The target is the bacterial toxin HigB-2: MIIFETTVFTKIIHSLMPDDEYRLLQNHIIESPDTGELIKGSGGLRKVHWKLQGRGKRGGVRVIYYWAINDDQIFMLYEYPKSEQENLTHEQLSALKKLVESEFR

The starting design is a 94-residue minibinder: DIDWELISSLLLKFEVGRVKHADPKIGKKLRKIGRKVGRMFYKKYGKKKYKSEYDRIKSILKFQKNYYEEKGIEVTENDFISVYSVVRDYIDAQ

Computed backbone of the complex, before any changes:
């Protein structure tokens, strides 16, 4: 199994958590790729919640990923602090859906 | 058979940043290979300008393919992709 990060994901994740904490998040997804909830109407995008250490109730990050089961691949696509938004915007969801559907039909 | 055009298209469309193998032992081995191939690629081509990022991706993948064939090393498509990211990062760091 390999894990891809988009360039955008790589840039943002460095600002949200230390590398050691990100490794725990990665291992969580690697061990259980189906742990993230399927996003309805997304064509297979998953959302997982990660609580940041020392941030209290609102110190959470939402991570959007895609599990390409047949190719043994995980794509780390997007992430955002829960404090900035509750859910993906329609435009964000549409863009991520198009990206995944064009490659994994 | 490995579908080189499909791999090149995937790497371009997703604007791939980092790539990691889930197995740490395999990941460490692939990073060692990638740094070696990166040194060899850079020694041969240096800071060559490409018409597009797609052309650079294909050049790196072709170089890797020739390296594995010469050494008799068997690799999967996922191993190829993992090593590509290490080679690219090596070249970009120079």

The site centred on the target's first strand, Ile2 to Thr6, which paired with binder residues 17 to 21 through backbone hydrogen bonds. The binder's first helix lay against a largely hydrophobic patch around target Phe75 and Leu99, while its fourth helix met target Ile2, Phe4 and Asp71 to Gln73.

In the ranked variants below, all structures and effects on binding were computed, not measured in a laboratory. Mutations always belong to the binder, and target residues are marked as such.

## Round 1: Phe14Ser + Ala22Met

Phe14, on the first helix, nestled among target Phe75, Leu77, Leu99, Glu103 and Phe104, while Ala22, just past the strand, touched target Met1 and Ile30. The variant was a far poorer predicted binder than the start and could not be placed reliably. Stripping a large ring from a hydrophobic patch was the likelier cause.

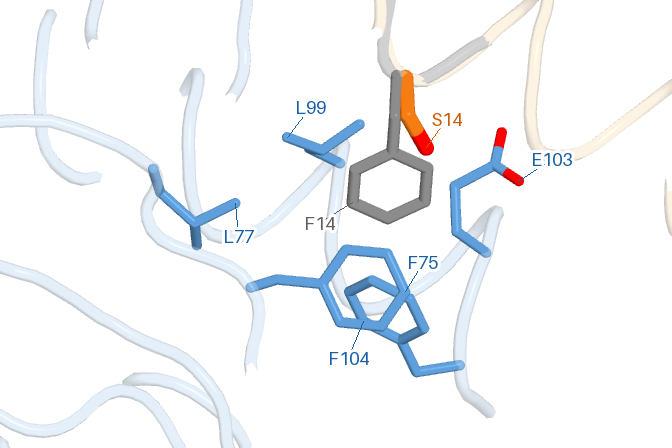
Phe14Ser near target Phe75, Leu77 and Phe104, with the old side chain gray, the new one orange and target residues blue. Each close-up shows one of several predicted models, with close polar atoms joined by dashes; the text follows the consensus of the predictions, so the two can differ.

## Round 2: Lys20Thr + Ala22Val

Lys20 paired its backbone with target Ile3 and hydrogen-bonded to target Gln26; Ala22 sat by target Met1 and Ile30. Predicted binding was essentially unchanged, so the start remained the current lead. Thr20 kept the pairing but lost the other bond, and Val22 added contact with target Ile3, perhaps an even trade.

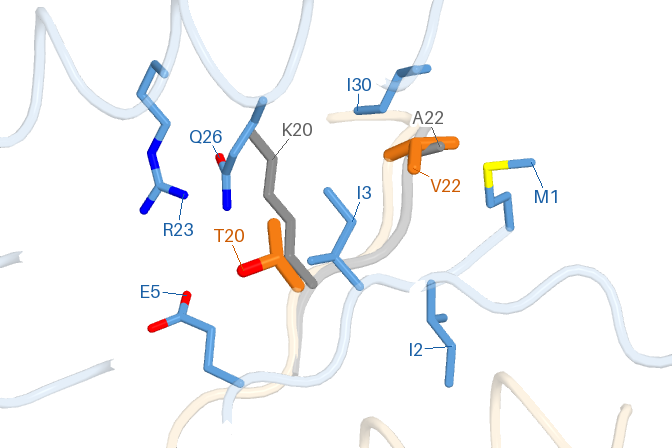
Lys20Thr + Ala22Val near target Ile3, Gln26 and Ile30.

## Round 3: Val19Ser + His21Leu

Both strand residues rested on target Ile2, and Val19 also on target Phe4. The pair scored far below the current lead, with no dependable binding mode. Serine is polar and a weaker strand former than valine, which may have undermined both packing and pairing.

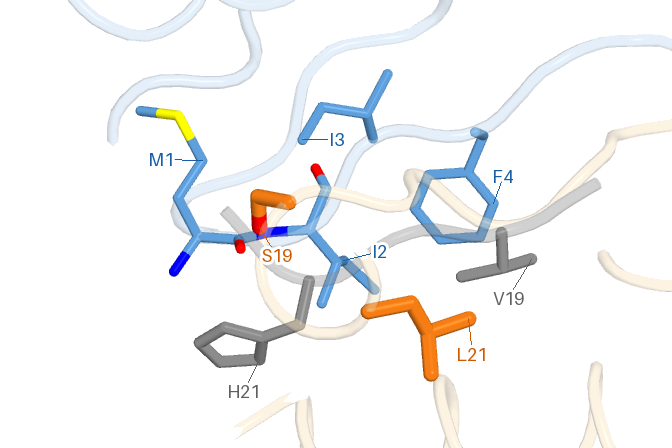
Val19Ser + His21Leu, overlaid on the earlier pose, near target Ile2 and Phe4.

## Round 4: Leu10Ile + Val16His + Ile81Phe

All three original residues touched target Phe4, approaching from the first helix, a loop and the fourth helix. Predicted binding was far weaker, and the binder's placement uncertain. This hydrophobic cluster may not have tolerated the changes in branching, polarity and bulk.

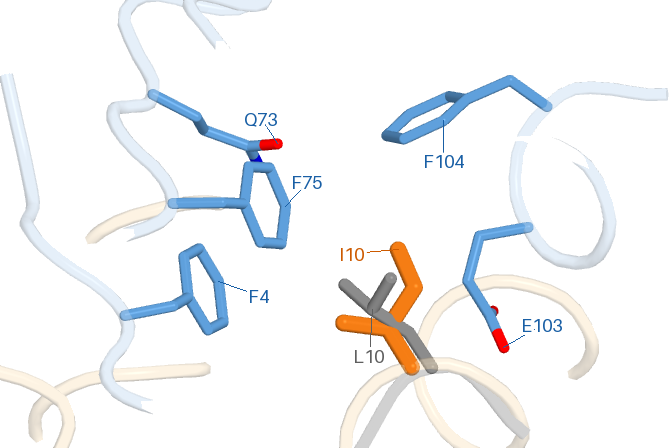
Leu10Ile near target Phe4, Phe75 and Glu103.

## Round 5: Ser9Asn + Asn78Asp

Ser9 only grazed target Glu103. Asn78, on the fourth helix, touched target Ile2 and hydrogen-bonded to target Gln73 and the backbone of target Asp71 and Asp72. The result was a poorer predicted binder with no trustworthy pose. Aspartate lacks asparagine's donor group and brings negative charge to an acidic spot, a plausible double penalty.

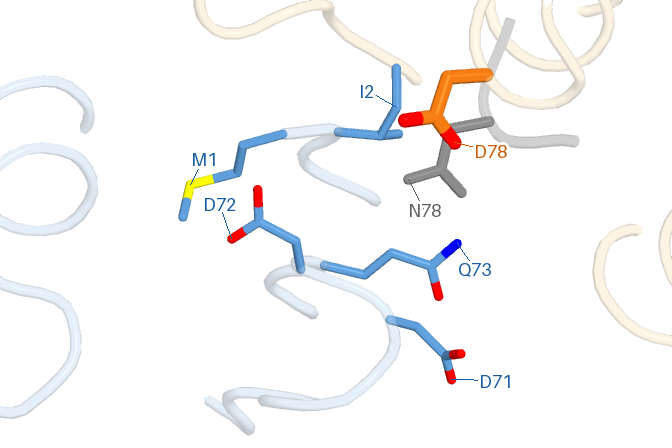
Asn78Asp near target Asp71, Asp72 and Gln73.

## Round 6: Phe14Ser + Asn78Arg

Phe14 filled the patch around target Phe75, and Asn78 bonded to target residues 71 to 73. Replacing both made predicted binding far weaker and left the complex unresolved. Serine was probably too small for the first role, and arginine too long for the second.

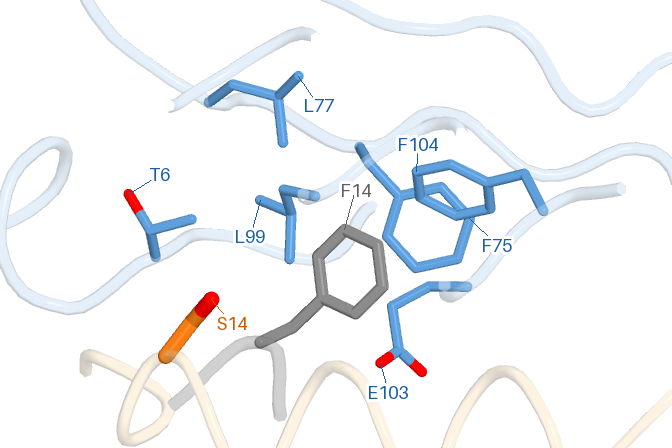
Phe14Ser near target Phe75, Leu99 and Phe104.

## Round 7: Val19Leu + Lys20Ile + Ile81Tyr

Val19 and Ile81 both lay against target Ile2 and Phe4, while Lys20 reached target Gln26. This variant scored far below the current lead and lacked a convincing pose. Larger side chains at 19 and 81 may have crowded their shared surface.

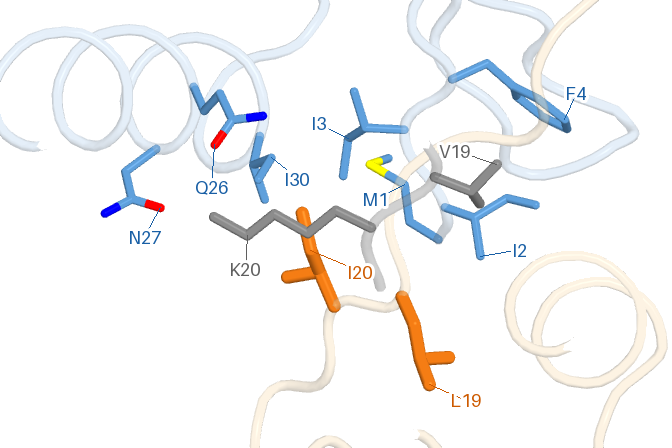
Val19Leu + Lys20Ile, overlaid on the earlier pose, near target Ile2, Phe4 and Gln26.

## Round 8: Lys20Thr + Ser82Phe

Lys20 bonded to target Ile3 and Gln26; Ser82, on the fourth helix, had no consistent target contact. The variant was a far better predicted binder and became the current lead.

Thr20 kept both bonds and now packed against both partners, while Phe82 brushed target Ile2. Binder Arg18 gained contact with target Tyr22, and binder Val19 lost target Phe4. Threonine suits strands, but the tie in round 2 hinted that Phe82 contributed, possibly by firming up the binder's fold.

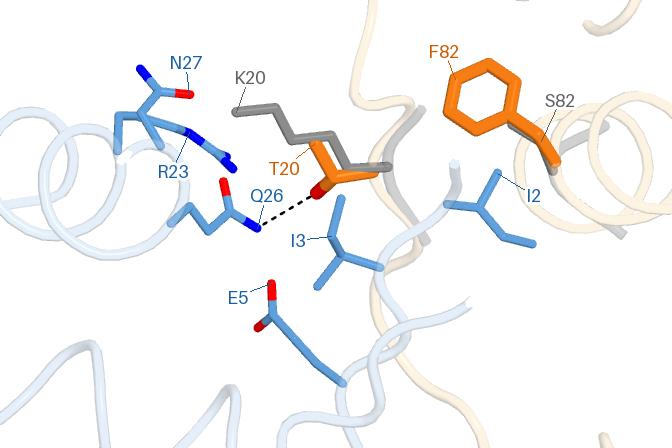
Lys20Thr + Ser82Phe near target Ile2, Ile3 and Gln26.

## Round 9: Phe14Trp + Thr20Tyr + His21Phe

Phe14's patch now included target Val100, Thr20 met target Ile3 and Gln26, and His21 leaned on target Ile2. Predicted binding weakened. Trp14 kept the same neighbours, but Tyr20 lost the hydrogen bond to target Gln26, and Phe21 left target Ile2. The bigger rings apparently fitted less well, even though Tyr20 touched more residues.

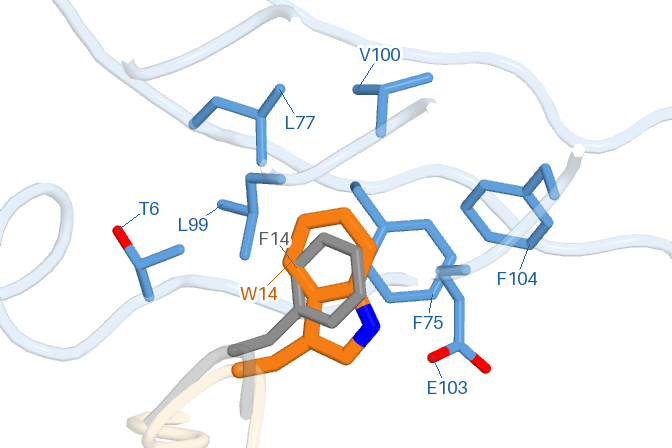
Phe14Trp near target Phe75, Val100 and Phe104.

## Round 10: Arg18Asn + Ala22Trp

From the strand, Arg18 formed salt bridges with target Glu5 and Asp19; Ala22 touched target Met1 and Ile30. The pair scored below the current lead. Asn18 hydrogen-bonded to target Glu5, and Trp22 spread onto target Gln26, which binder Thr20 no longer held. The wider packing seemingly could not repay the lost polar interactions.

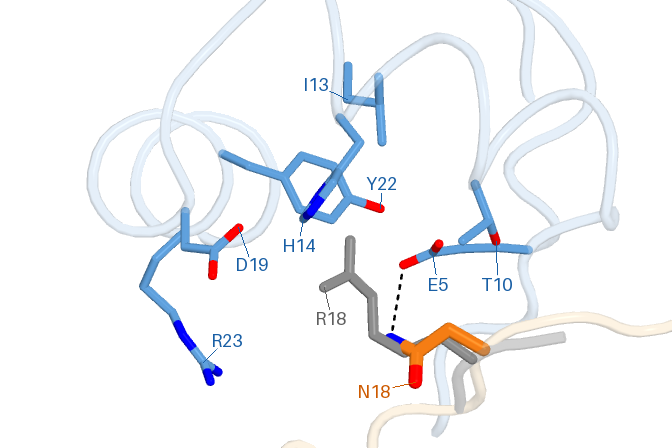
Arg18Asn near target Glu5, Thr10 and Asp19.

## Round 11: Lys13Tyr + Phe14Tyr + His21Trp

Lys13 made a salt bridge with target Glu103, beside Phe14's hydrophobic patch, and His21 touched target Ile2. These mutations gave a far poorer predicted binder. Tyr13 exchanged the bridge for packing and a hydrogen bond to target Ser102, Tyr14 lost target Val100, and Trp21 kept its partner. The missing charge or a hydroxyl in greasy surroundings could have been responsible.

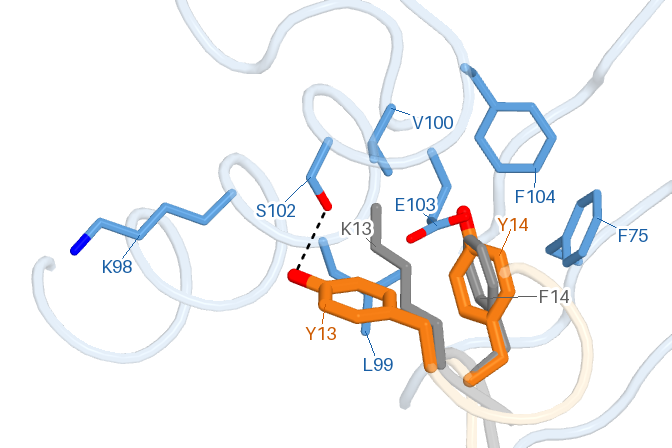
Lys13Tyr + Phe14Tyr near target Leu99, Ser102 and Glu103.

## Round 12: Phe14Ser + Arg18Lys

Phe14 occupied the hydrophobic patch, and Arg18 bridged target Glu5 and Asp19. Predicted binding came out far weaker. Ser14 merely skimmed target Phe4 and Glu103, and Lys18 made neither bridge. Binder Leu10 and Lys13 also lost interactions, suggesting that the first helix had loosened.

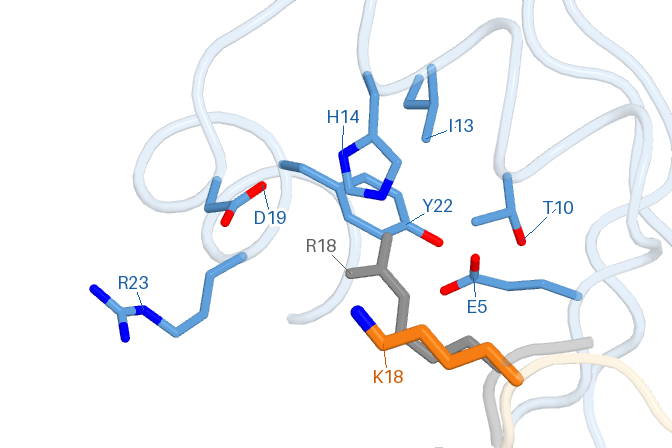
Arg18Lys near target Glu5, Asp19 and Tyr22.

## Round 13: Lys13Met + Asn78Arg

Lys13 paired with target Glu103, and Asn78 with target Asp71 to Gln73. The variant scored far below the current lead, without a reliable pose. Methionine cannot form a salt bridge, and arginine, despite its complementary charge, probably missed asparagine's hydrogen-bond geometry.

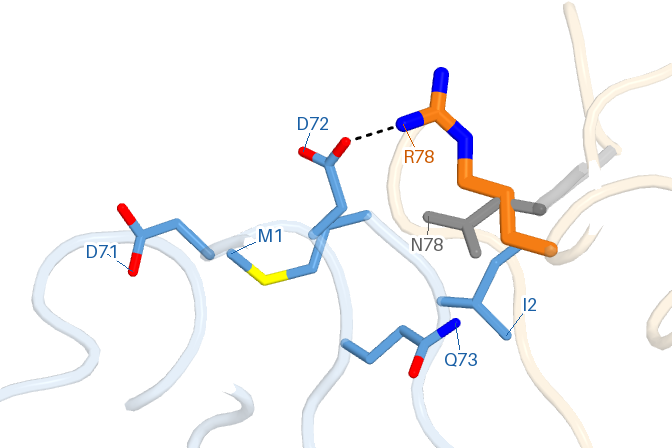
Asn78Arg near target Asp71, Asp72 and Gln73.

## Round 14: Gly17Asp + His21Leu

At opposite ends of the strand, Gly17 made a backbone bond to target Glu5 and His21 touched target Ile2. Predicted binding was stronger, making this the current lead. Asp17 added contacts with target Thr7 and Thr10, Leu21 stayed on target Ile2, and binder Val19 regained target Phe4. Leucine may have matched its aliphatic partner better, though either mutation could have helped.

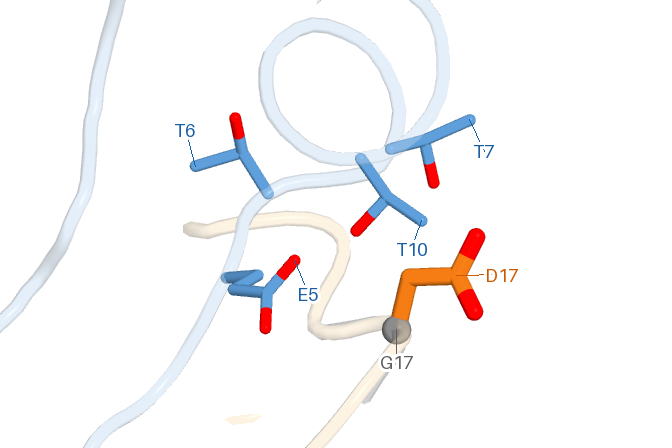
Gly17Asp near target Glu5, Thr7 and Thr10.

## Round 15: Leu10Ser + Val16Ala

Both residues covered target Phe4, and Leu10 also reached target Phe75 and Glu103. Shrinking them produced a far poorer predicted binder with no clear docking position. Too little hydrophobic bulk was the likely reason.

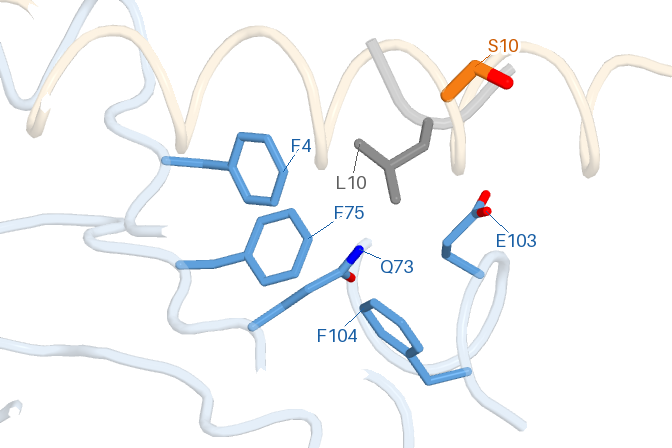
Leu10Ser, overlaid on the earlier pose, near target Phe4 and Phe75.

## Round 16: Glu15Phe + Arg18Lys + Asn78Glu

Glu15, in a loop, held target Thr7 through its backbone, Arg18 bridged target Glu5 and Asp19, and Asn78 bonded to target residues 71 to 73. Predicted binding was far weaker. The binder shifted, with Phe15 keeping only part of the link, Lys18 losing the bridges and strand pairing, and Glu78 losing the hydrogen bonds. Disturbing several polar anchors together probably let it slip.

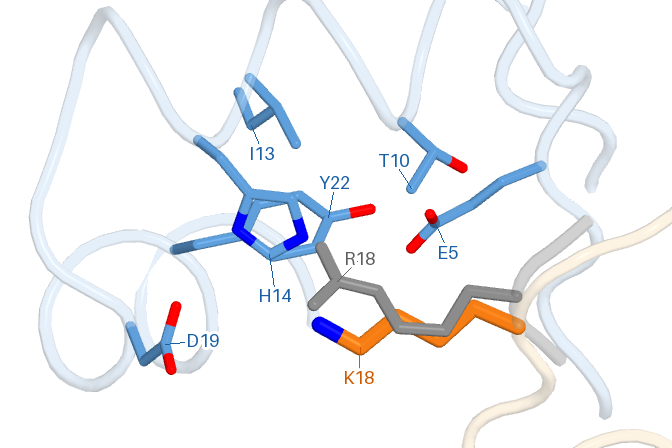
Arg18Lys near target Glu5, Asp19 and Tyr22.

## Round 17: Glu15Asn + Asp17Gly + Arg18Lys

Glu15 bonded to target Thr7, Asp17 touched target Thr7 and Thr10, and Arg18 engaged target Glu5, Asp19 and Tyr22. This combination scored below the current lead. The backbone bonds survived, but Gly17 gave up the threonine contacts and Lys18 packed only against target Glu5. The missing salt bridges offered one plausible explanation.

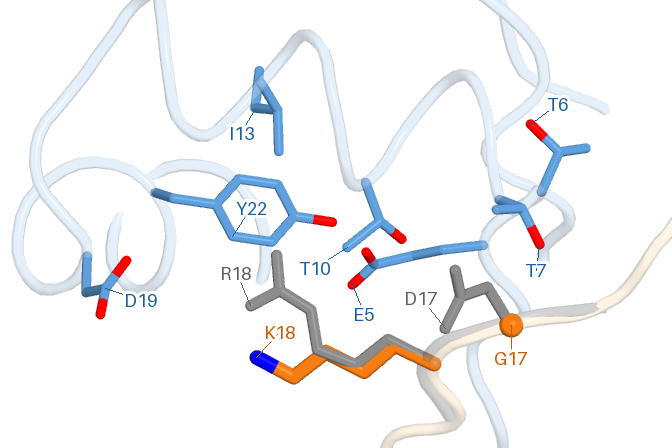
Asp17Gly + Arg18Lys near target Glu5, Thr7, Thr10 and Asp19.

## Round 18: Trp4Ile + Asp17Gly + Gln64Val

Trp4 and Gln64, on the first and third helices, had no lasting target contacts; Asp17 touched target Thr7 and Thr10. The variant was a better predicted binder and took over as the current lead.

Gly17 kept only its backbone bond. Binder Lys13 gained packing on target Leu99 and a hydrogen bond to target Ser102, while binder Leu10 lost target Phe4. These contacts did not clearly explain the gain, but Asp17 was evidently dispensable here.

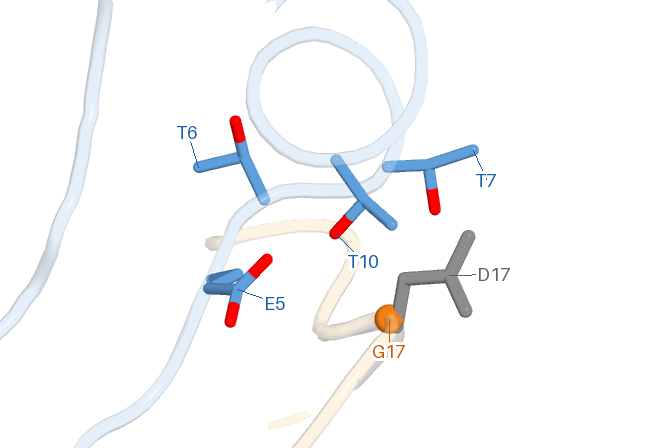
Asp17Gly near target Glu5, Thr7 and Thr10.

## Round 19: Arg18Tyr + Ala22Ile

Arg18 bridged target Glu5 and lay against target Thr10 and Tyr22; Ala22 touched target Met1 and Ile30. Predicted binding was weaker. Ile22 added target Ile3, but Tyr18 touched only target Glu5, and binder Lys13 lost target Leu99 and Ser102. Removing arginine's charge and reach again seemed costly.

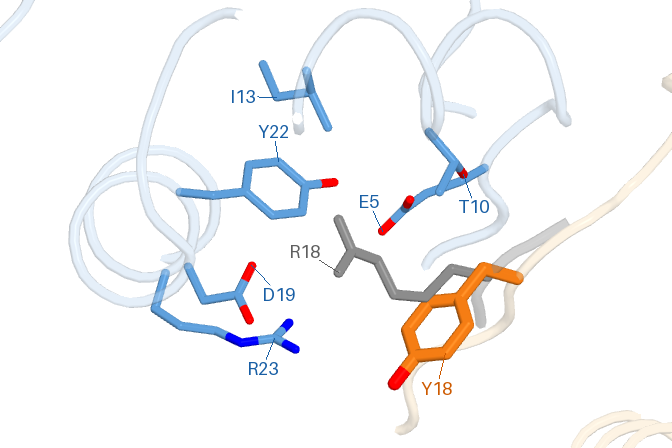
Arg18Tyr near target Glu5, Thr10 and Tyr22.

## What the predictions favor

The best design came from round 18 and scored far above the start, with a confidently predicted interface. It carried Trp4Ile + Lys20Thr + His21Leu + Gln64Val + Ser82Phe.

Its sequence: DIDIELISSLLLKFEVGRVTLADPKIGKKLRKIGRKVGRMFYKKYGKKKYKSEYDRIKSILKFVKNYYEEKGIEVTENDFIFVYSVVRDYIDAQ

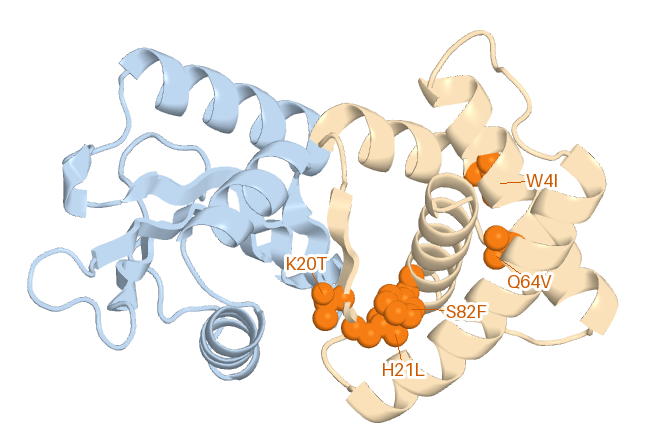
The final complex, with the target pale blue, the binder pale orange and side chains that differ from the start as orange spheres.

Because every round combined mutations, preferences at single positions remain inferences. The predictions favor a binder strand paired with the target's first strand, with aliphatic side chains at binder positions 10, 16, 19, 21 and 81 covering target Ile2, Phe4 and Phe75. They also favor three binder anchors: phenylalanine at 14 for the hydrophobic patch, arginine at 18 for target Glu5, and asparagine at 78 for target residues 71 to 73. Binder Lys13 complements target Glu103, and Thr20 with Phe82 gave the largest predicted gain.

They disfavor small or polar residues in the hydrophobic contacts, aromatic rings at binder position 81, larger rings at 14 and 21, and either charge at 78. Even lysine in place of binder Arg18 appeared only in poorer predicted binders.